Engineer: The target is a helix-turn-helix transcriptional regulator from Rhizobium meliloti.

Target sequence: MRAFAQQGSTPKRGWLAAVFDRNLALAIEAMHAKAQIAWTVDELAKKAGMSRSAFAARFKVVVGQTPVAYLTEWRIHQAARLIERNADRLSVIARSIGYQSEAAFTKAFTKVMGIVPSEYRKRVSDTYGGSAAGVIAEMREAA

Starting nanobody, numbered sequentially: DVQLQASGGGSVQAGGSLRLSCVASQNNLEGYVFGWYRQVPGSQRERVALIGADRTQYAGSVEGRFTISRDNAKNSIYLQMNNLKPEDSAVYYCRAFDFPSYWGQGTQVTVSS

Predicted starting complex, target first:
Amino acid sequence: MRAFAQQGSTPKRGWLAAVFDRNLALAIEAMHAKAQIAWTVDELAKKAGMSRSAFAARFKVVVGQTPVAYLTEWRIHQAARLIERNADRLSVIARSIGYQSEAAFTKAFTKVMGIVPSEYRKRVSDTYGGSAAGVIAEMREAA
Amino acid sequence: DVQLQASGGGSVQAGGSLRLSCVASQNNLEGYVFGWYRQVPGSQRERVALIGADRTQYAGSVEGRFTISRDNAKNSIYLQMNNLKPEDSAVYYCRAFDFPSYWGQGTQVTVSS
Repeated sequence: MRAFAQQGSTPKRGWLAAVFDRNLALAIEAMHAKAQIAWTVDELAKKAGMSRSAFAARFKVVVGQTPVAYLTEWRIHQAARLIERNADRLSVIARSIGYQSEAAFTKAFTKVMGIVPSEYRKRVSDTYGGSAAGVIAEMREAA
Repeated sequence: DVQLQASGGGSVQAGGSLRLSCVASQNNLEGYVFGWYRQVPGSQRERVALIGADRTQYAGSVEGRFTISRDNAKNSIYLQMNNLKPEDSAVYYCRAFDFPSYWGQGTQVTVSS
């Protein structure tokens, strides 16, 4: 079942490219620490210690996507981990990562993950018997 | 999960050397970026050094004195610290960058003047 977690664009690849850039890393760590905040490019540029235009351009070159697109992918990967761990309502998960409506969350999740959140939850449940089975599979692969 | 175990701390006089080690529980290190960080009481952790597949980076305060390296066969990351100064005294942590990052427990380095 690791195929769905390994497929598609992941923020960690772009993030890893930016880890060596001291300025961009500050903005990325801010987004990772508080994904639910409605970050603006101006605020992220301030975190990076850069002008807005320099930040946006360099972020795109180094990370390979805009800061807003990156935050969206980060939020969705966090939501996927929450879906794997527990049975919280999708609306609760959506709010915890910064979405004001489940419809907006579903659209973003589907764009990033390729399937709707409810289908993602169903596949995790069917393959591993729920979030506990997912944890066991991770532990067994480490062995 | 990657579990990290840091060791090699200790006490040394200024001008001395220490080598810190960080052993990872997983065999496949080549896909990770690793870092060493340090923290004195009352301060935030600060980045000391990073190592990726094809590059390294150092804090200015340690450049030329510290060397980060890795040995994929031993699943280990090292920090060779030469010409140690009292201001290098701190708890040192290793980090594997992932979602979320994995952190080792700290190892104390104490440099006396």

Analyst: Every structure and binding outcome here is computed, not measured.

Engineer: The first design pairs Phe97Met and Pro100Phe in the binder's CDR3. Phe97 rests against the target's Trp15 and Val19, while Pro100 has no lasting contact. What is the verdict?

Analyst: Favourable; predicted binding goes up, making this the running best. Met97 keeps both partners, and Phe100 reaches the target's Trp74, His77 and Arg81. The binder's Gln57 and Phe99 also gain contacts. The added aromatic packing may help, but neither substitution is tested alone.

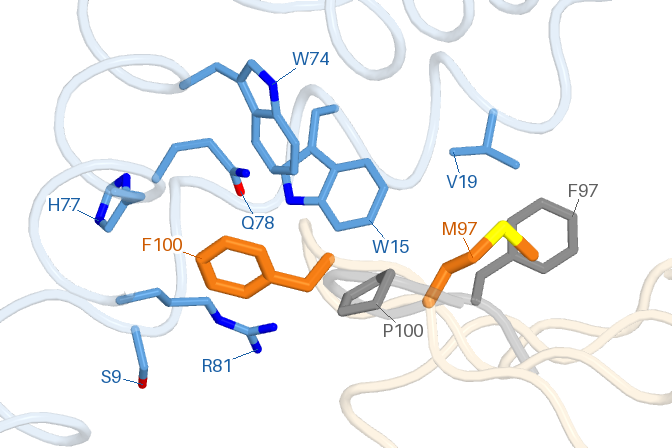
Phe97Met and Pro100Phe near the target's Trp15, Val19, Trp74, His77 and Arg81, with old side chains gray, new ones orange and target residues blue. Each close-up shows one of several predicted models, with close polar atoms joined by dashes; a bond that most other predictions lack is treated as absent in the text.

Engineer: Phe99, in CDR3, touches the target's Pro11, Trp15, His32, Tyr70, Glu73, Trp74 and His77. Does binding survive Phe99Gly intact?

Analyst: Yes, it is predicted to improve, and Gly99 is carried forward. The ring's packing gives way to a backbone hydrogen bond with the target's His32. Glycine's flexibility may let the loop settle into that bond.

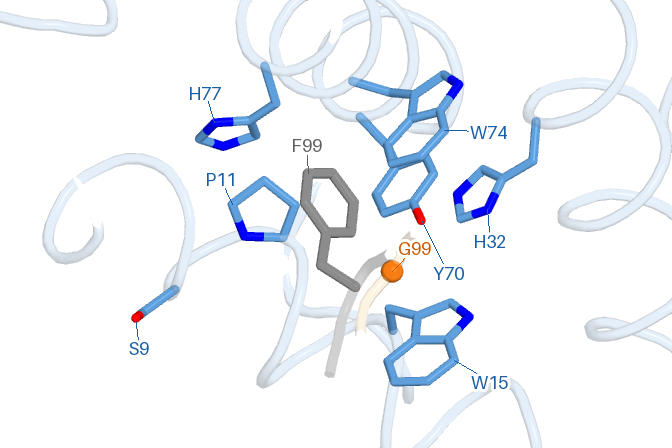
Phe99Gly with the target's Pro11, Trp15, His32, Tyr70, Trp74 and His77.

Engineer: In CDR2, Leu50 lies against the target's Phe20, which Thr56 only grazes. After Leu50Phe and Thr56Asn, does the nanobody bind more or less avidly?

Analyst: Far less avidly, the prediction suggests, so both are dropped. No reliable binding arrangement emerges. A larger ring could crowd Phe20, though either substitution might be responsible.

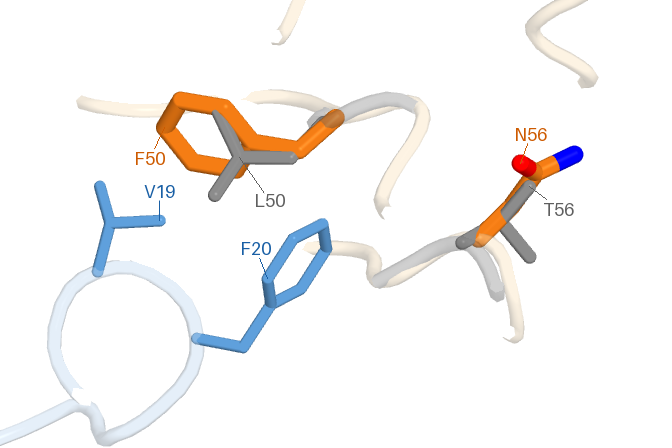
Leu50Phe and Thr56Asn, overlaid on the earlier pose, with the target's Val19 and Phe20.

Engineer: Asp98, in CDR3, just brushes the target's Trp15. What does Asp98Asn do to affinity?

Analyst: It sharply reduces predicted affinity, and the running best stands. The complex becomes uncertain, which so faint a contact doesn't explain. Since the side chains are similar in size, the negative charge may matter, perhaps for loop shape.

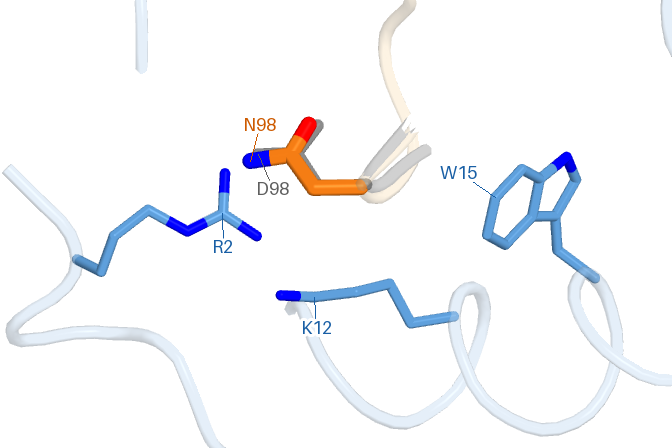
Asp98Asn, overlaid on the earlier pose, with the target's Arg2, Lys12 and Trp15.

Engineer: Arg55 in CDR2 leans on the target's Phe20, and Met97 on its Trp15. Do Arg55Lys and Met97Pro undermine the running best?

Analyst: Yes, severely in the prediction, and neither is kept. The binder finds no convincing placement. Proline may distort CDR3, and lysine lacks arginine's flat stacking group, but their effects can't be separated.

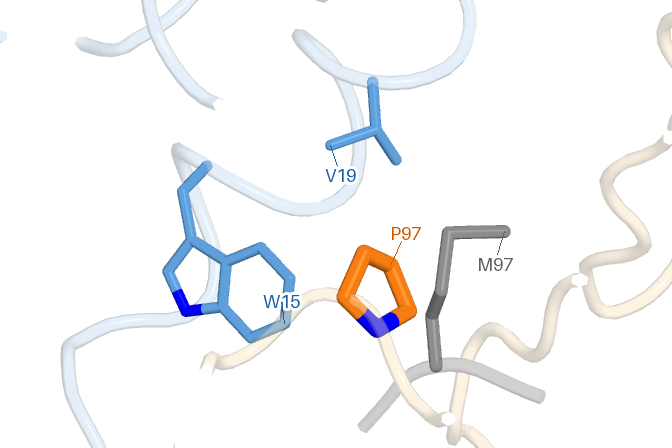
Met97Pro with the target's Trp15 and Val19.

Engineer: What is the verdict on Arg55Tyr with Tyr102Leu? Arg55 contacts the target's Phe20, and Tyr102 in CDR3 skims its Arg81.

Analyst: Strongly unfavourable; predicted binding falls, and the pair is discarded. Without a dependable model of the complex, the cause is unclear. Both designs replacing Arg55 fare badly, but each carries a second substitution.

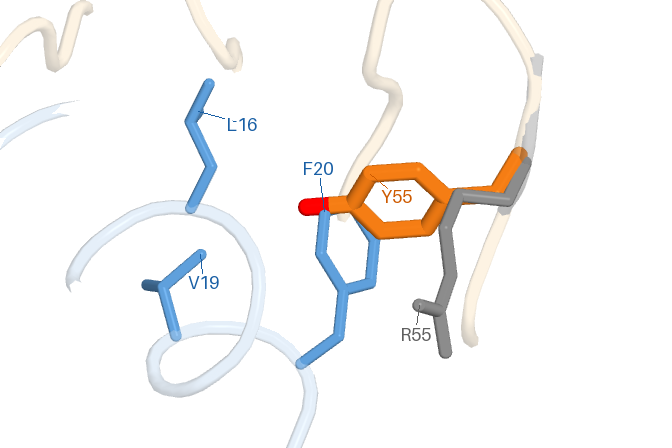
Arg55Tyr, overlaid on the earlier pose, with the target's Leu16, Val19 and Phe20.

Engineer: The binder's Phe100 now nestles against the target's Trp74, His77, Gln78 and Arg81. Does binding survive Phe100Gln intact?

Analyst: No, it is expected to weaken greatly, so Phe100 stays. No clear binding mode remains. A flexible polar amide is probably a poor replacement for a ring lying among aromatic side chains and an arginine.

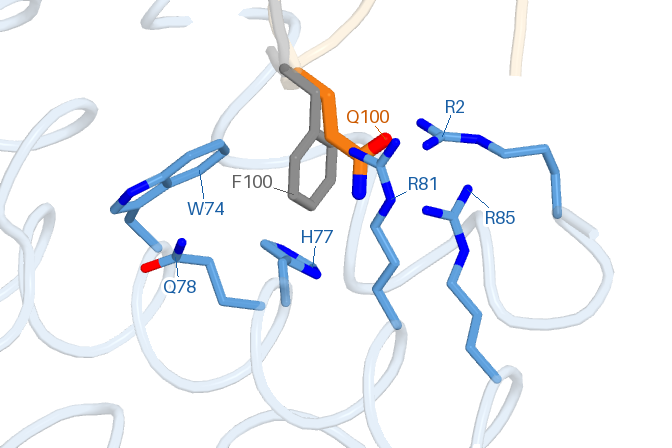
Phe100Gln, overlaid on the earlier pose, with the target's Trp74, His77, Gln78 and Arg81.

Engineer: Gly52, in CDR2, hardly reaches the target's Phe20. After Gly52Phe, is binding more or less avid?

Analyst: More avid, by prediction, and this becomes the running best. Phe52 sits against the target's Pro11, Leu16 and Phe20, likely burying hydrophobic surface that glycine leaves uncovered.

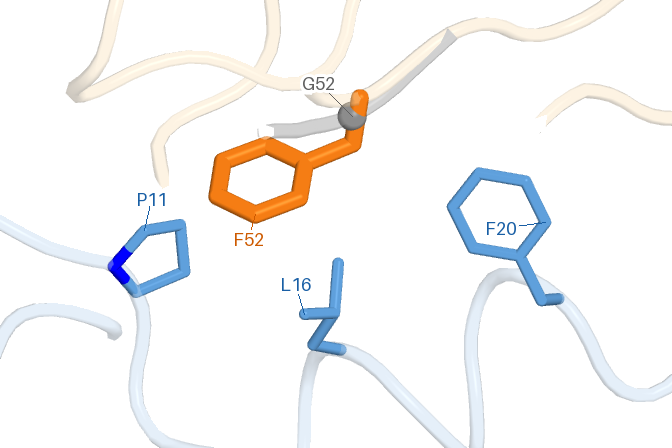
Gly52Phe with the target's Pro11, Leu16 and Phe20.

Engineer: Next come Phe52Gly and Thr56Ile. Phe52 covers those three target residues, and Thr56 grazes Phe20. What happens to affinity?

Analyst: Predicted affinity falls, and neither is retained. Gly52 makes only glancing contact with Phe20, and Ile56 has no consistent partner. Losing the ring probably accounts for this, given the previous design, though isoleucine's own effect is unknown.

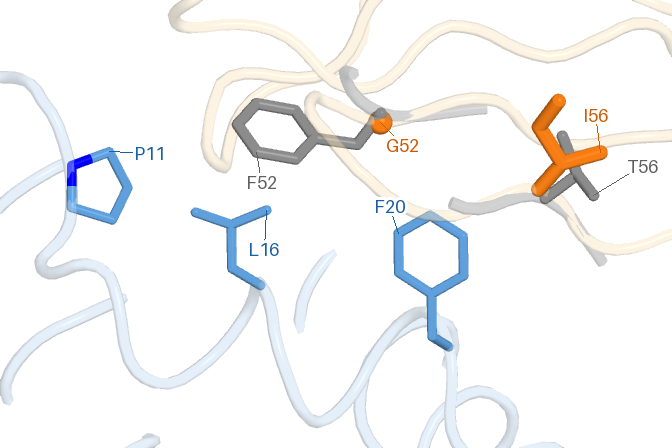
Phe52Gly and Thr56Ile with the target's Pro11, Leu16 and Phe20.

Engineer: Arg95, in CDR3, forms a salt bridge with the target's Glu29. Does Arg95Ser undermine the running best?

Analyst: Yes, predicted binding drops steeply, so Arg95 remains. Ser95 makes no stable contact. Short and uncharged, it cannot replace the bridge, and the binder's framework Arg47, which also pairs with Glu29, apparently can't compensate.

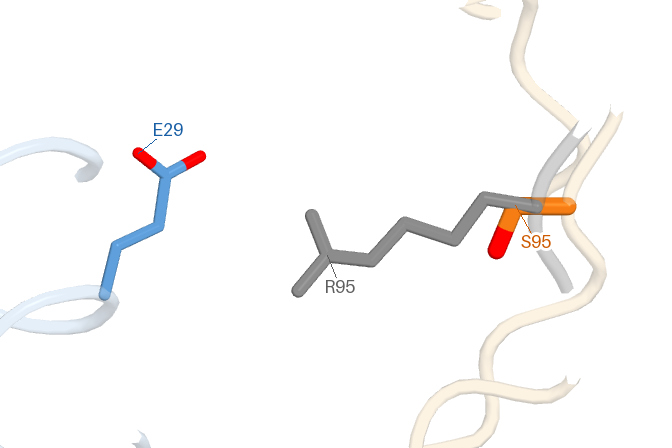
Arg95Ser with the target's Glu29.

Engineer: Back to Phe100, against the target's Trp74, His77, Gln78 and Arg81. What is the verdict on Phe100Leu?

Analyst: Unfavourable; computed binding goes down, and phenylalanine is kept. Leu100 holds Trp74 and Arg81 but loses the other two. The binder's Met97 gains contact with the target's Val19, while its Asp1 loses salt bridges to Arg81 and Arg85 and its Tyr102 loses a hydrogen bond to Arg81. Leucine costs less than glutamine, suggesting that hydrophobicity helps and a broad ring helps more.

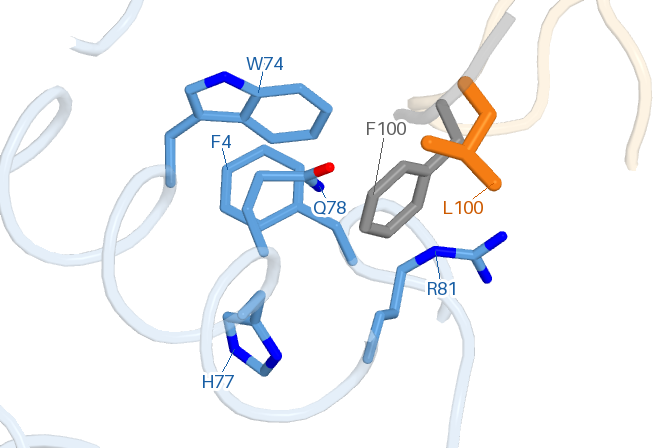
Phe100Leu with the target's Trp74, His77, Gln78 and Arg81.

Engineer: Glu30, in CDR1, lightly touches the target's Ser9 and Pro11. Does binding survive Glu30Tyr intact?

Analyst: No, it weakens greatly in the prediction, and Glu30 stays. The binder can no longer be placed reliably. Those marginal contacts don't explain why; either added bulk or lost charge could contribute.

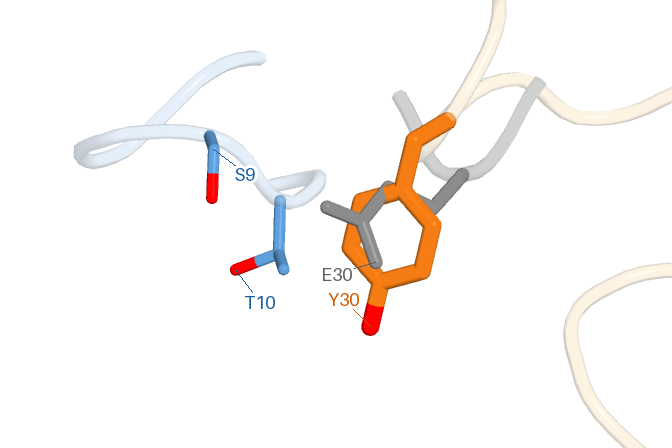
Glu30Tyr, overlaid on the earlier pose, with the target's Ser9 and Thr10.

Engineer: The binder's Gly99 hydrogen-bonds through its backbone to the target's His32. After Gly99Leu, is binding more or less avid?

Analyst: Much less avid, as modelled, so glycine remains. No trustworthy complex emerges. Size alone is an unlikely cause, since the larger phenylalanine was accommodated earlier. Leucine may offer neither glycine's backbone freedom nor phenylalanine's flat packing face.

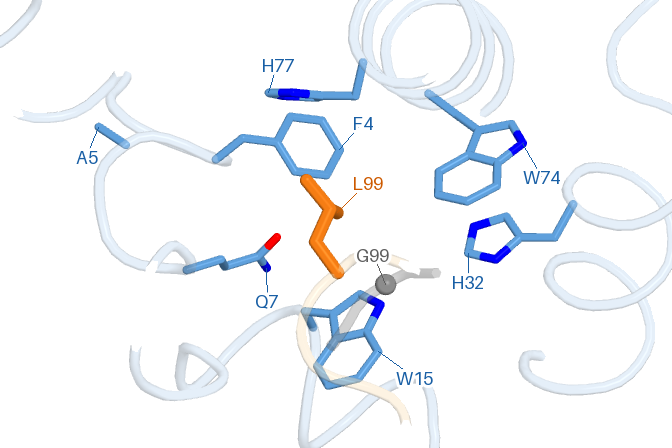
Gly99Leu with the target's Trp15, His32, Trp74 and His77.

Engineer: Val33, in CDR1, sits against the target's Trp15 and Phe20. What does Val33Arg do to affinity?

Analyst: It cuts predicted affinity heavily and is set aside. The binding geometry is left unresolved. A long, charged side chain probably fits poorly where compact valine meets two hydrophobic rings.

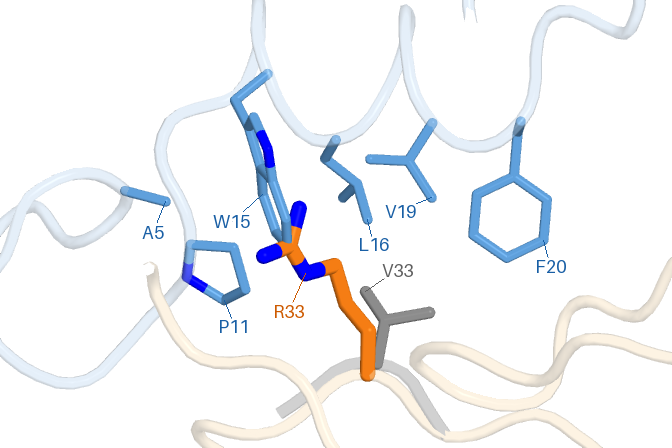
Val33Arg, overlaid on the earlier pose, with the target's Trp15, Leu16, Val19 and Phe20.

Engineer: The binder's Met97 rests on the target's Trp15. Does Met97Ile undermine the running best?

Analyst: Yes, predicted binding is far weaker, and methionine stays. Ile97 still touches Trp15, but the binder shifts on the target. Isoleucine branches close to the backbone, unlike methionine or the original phenylalanine, which may disturb the loop.

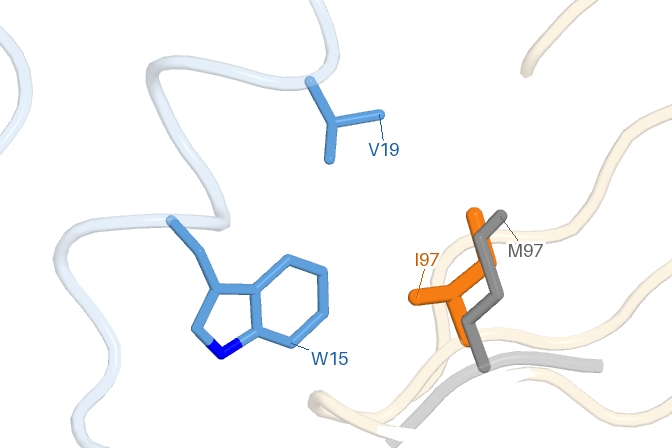
Met97Ile with the target's Trp15 and Val19.

Engineer: In the running best, Tyr102 hydrogen-bonds to the target's Arg81. What is the verdict on Tyr102Glu?

Analyst: Very unfavourable; predicted binding goes down, and it is not adopted. Glu102 does form a salt bridge with Arg81, so the contacts don't explain the loss. Perhaps tyrosine's ring supports CDR3 in a way an exposed charge pair cannot.

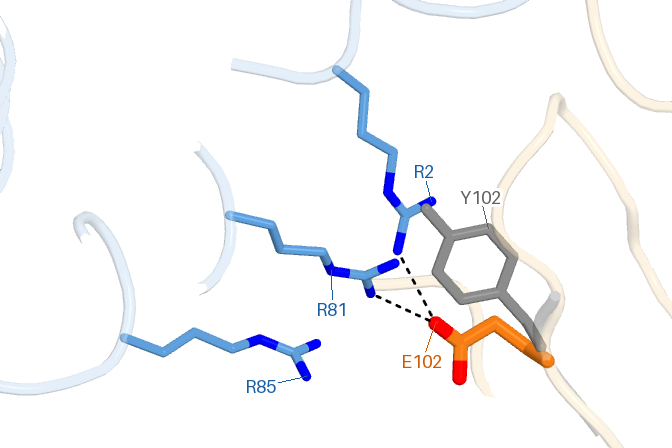
Tyr102Glu with the target's Arg2, Arg81 and Arg85.

Engineer: Which design is best overall?

Analyst: The one carrying Gly52Phe, Phe97Met, Phe99Gly and Pro100Phe. It is predicted to bind far better than the starting nanobody, with a confidently modelled interface.

Final sequence: DVQLQASGGGSVQAGGSLRLSCVASQNNLEGYVFGWYRQVPGSQRERVALIFADRTQYAGSVEGRFTISRDNAKNSIYLQMNNLKPEDSAVYYCRAMDGFSYWGQGTQVTVSS

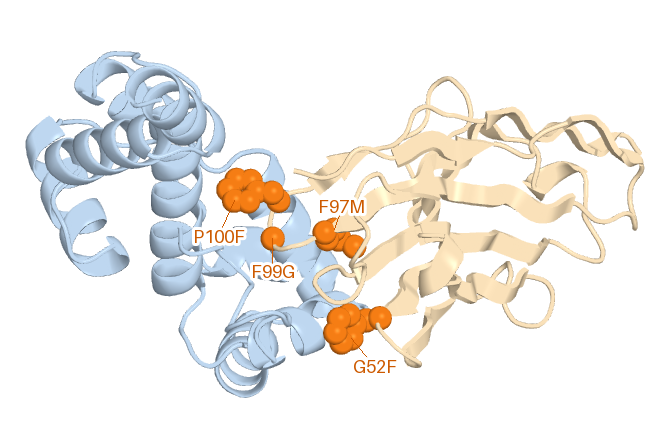
The whole final complex, with the target pale blue, the binder pale orange and side chains that differ from the start as orange spheres.

Engineer: What does this target want from a binder?

Analyst: The predictions favour hydrophobic cover for the target's Pro11, Trp15, Leu16, Val19 and Phe20. The binder supplies it with compact Val33, Leu50, aromatic Phe52 and flexible Met97, while Arg55 and Gln57 also lie against Phe20. A second patch, the target's Trp74, His77, Gln78 and Arg81, favours an aromatic ring at binder position 100.

Among polar contacts, they favour Arg95 paired with the target's Glu29, alongside Arg47, and glycine at 99 with its backbone bonded to the target's His32. The binder's Tyr102 and Asp1 engage the target's Arg81, with Asp1 also reaching Arg85.

They disfavour arginine at binder position 33, serine at 95, isoleucine at 97, leucine at 99, glutamine or leucine at 100, and glutamate at 102 despite its salt bridge. They also favour keeping the binder's Glu30 and Asp98: both hardly touch the target, yet the substitution tried at each costs much of the predicted binding.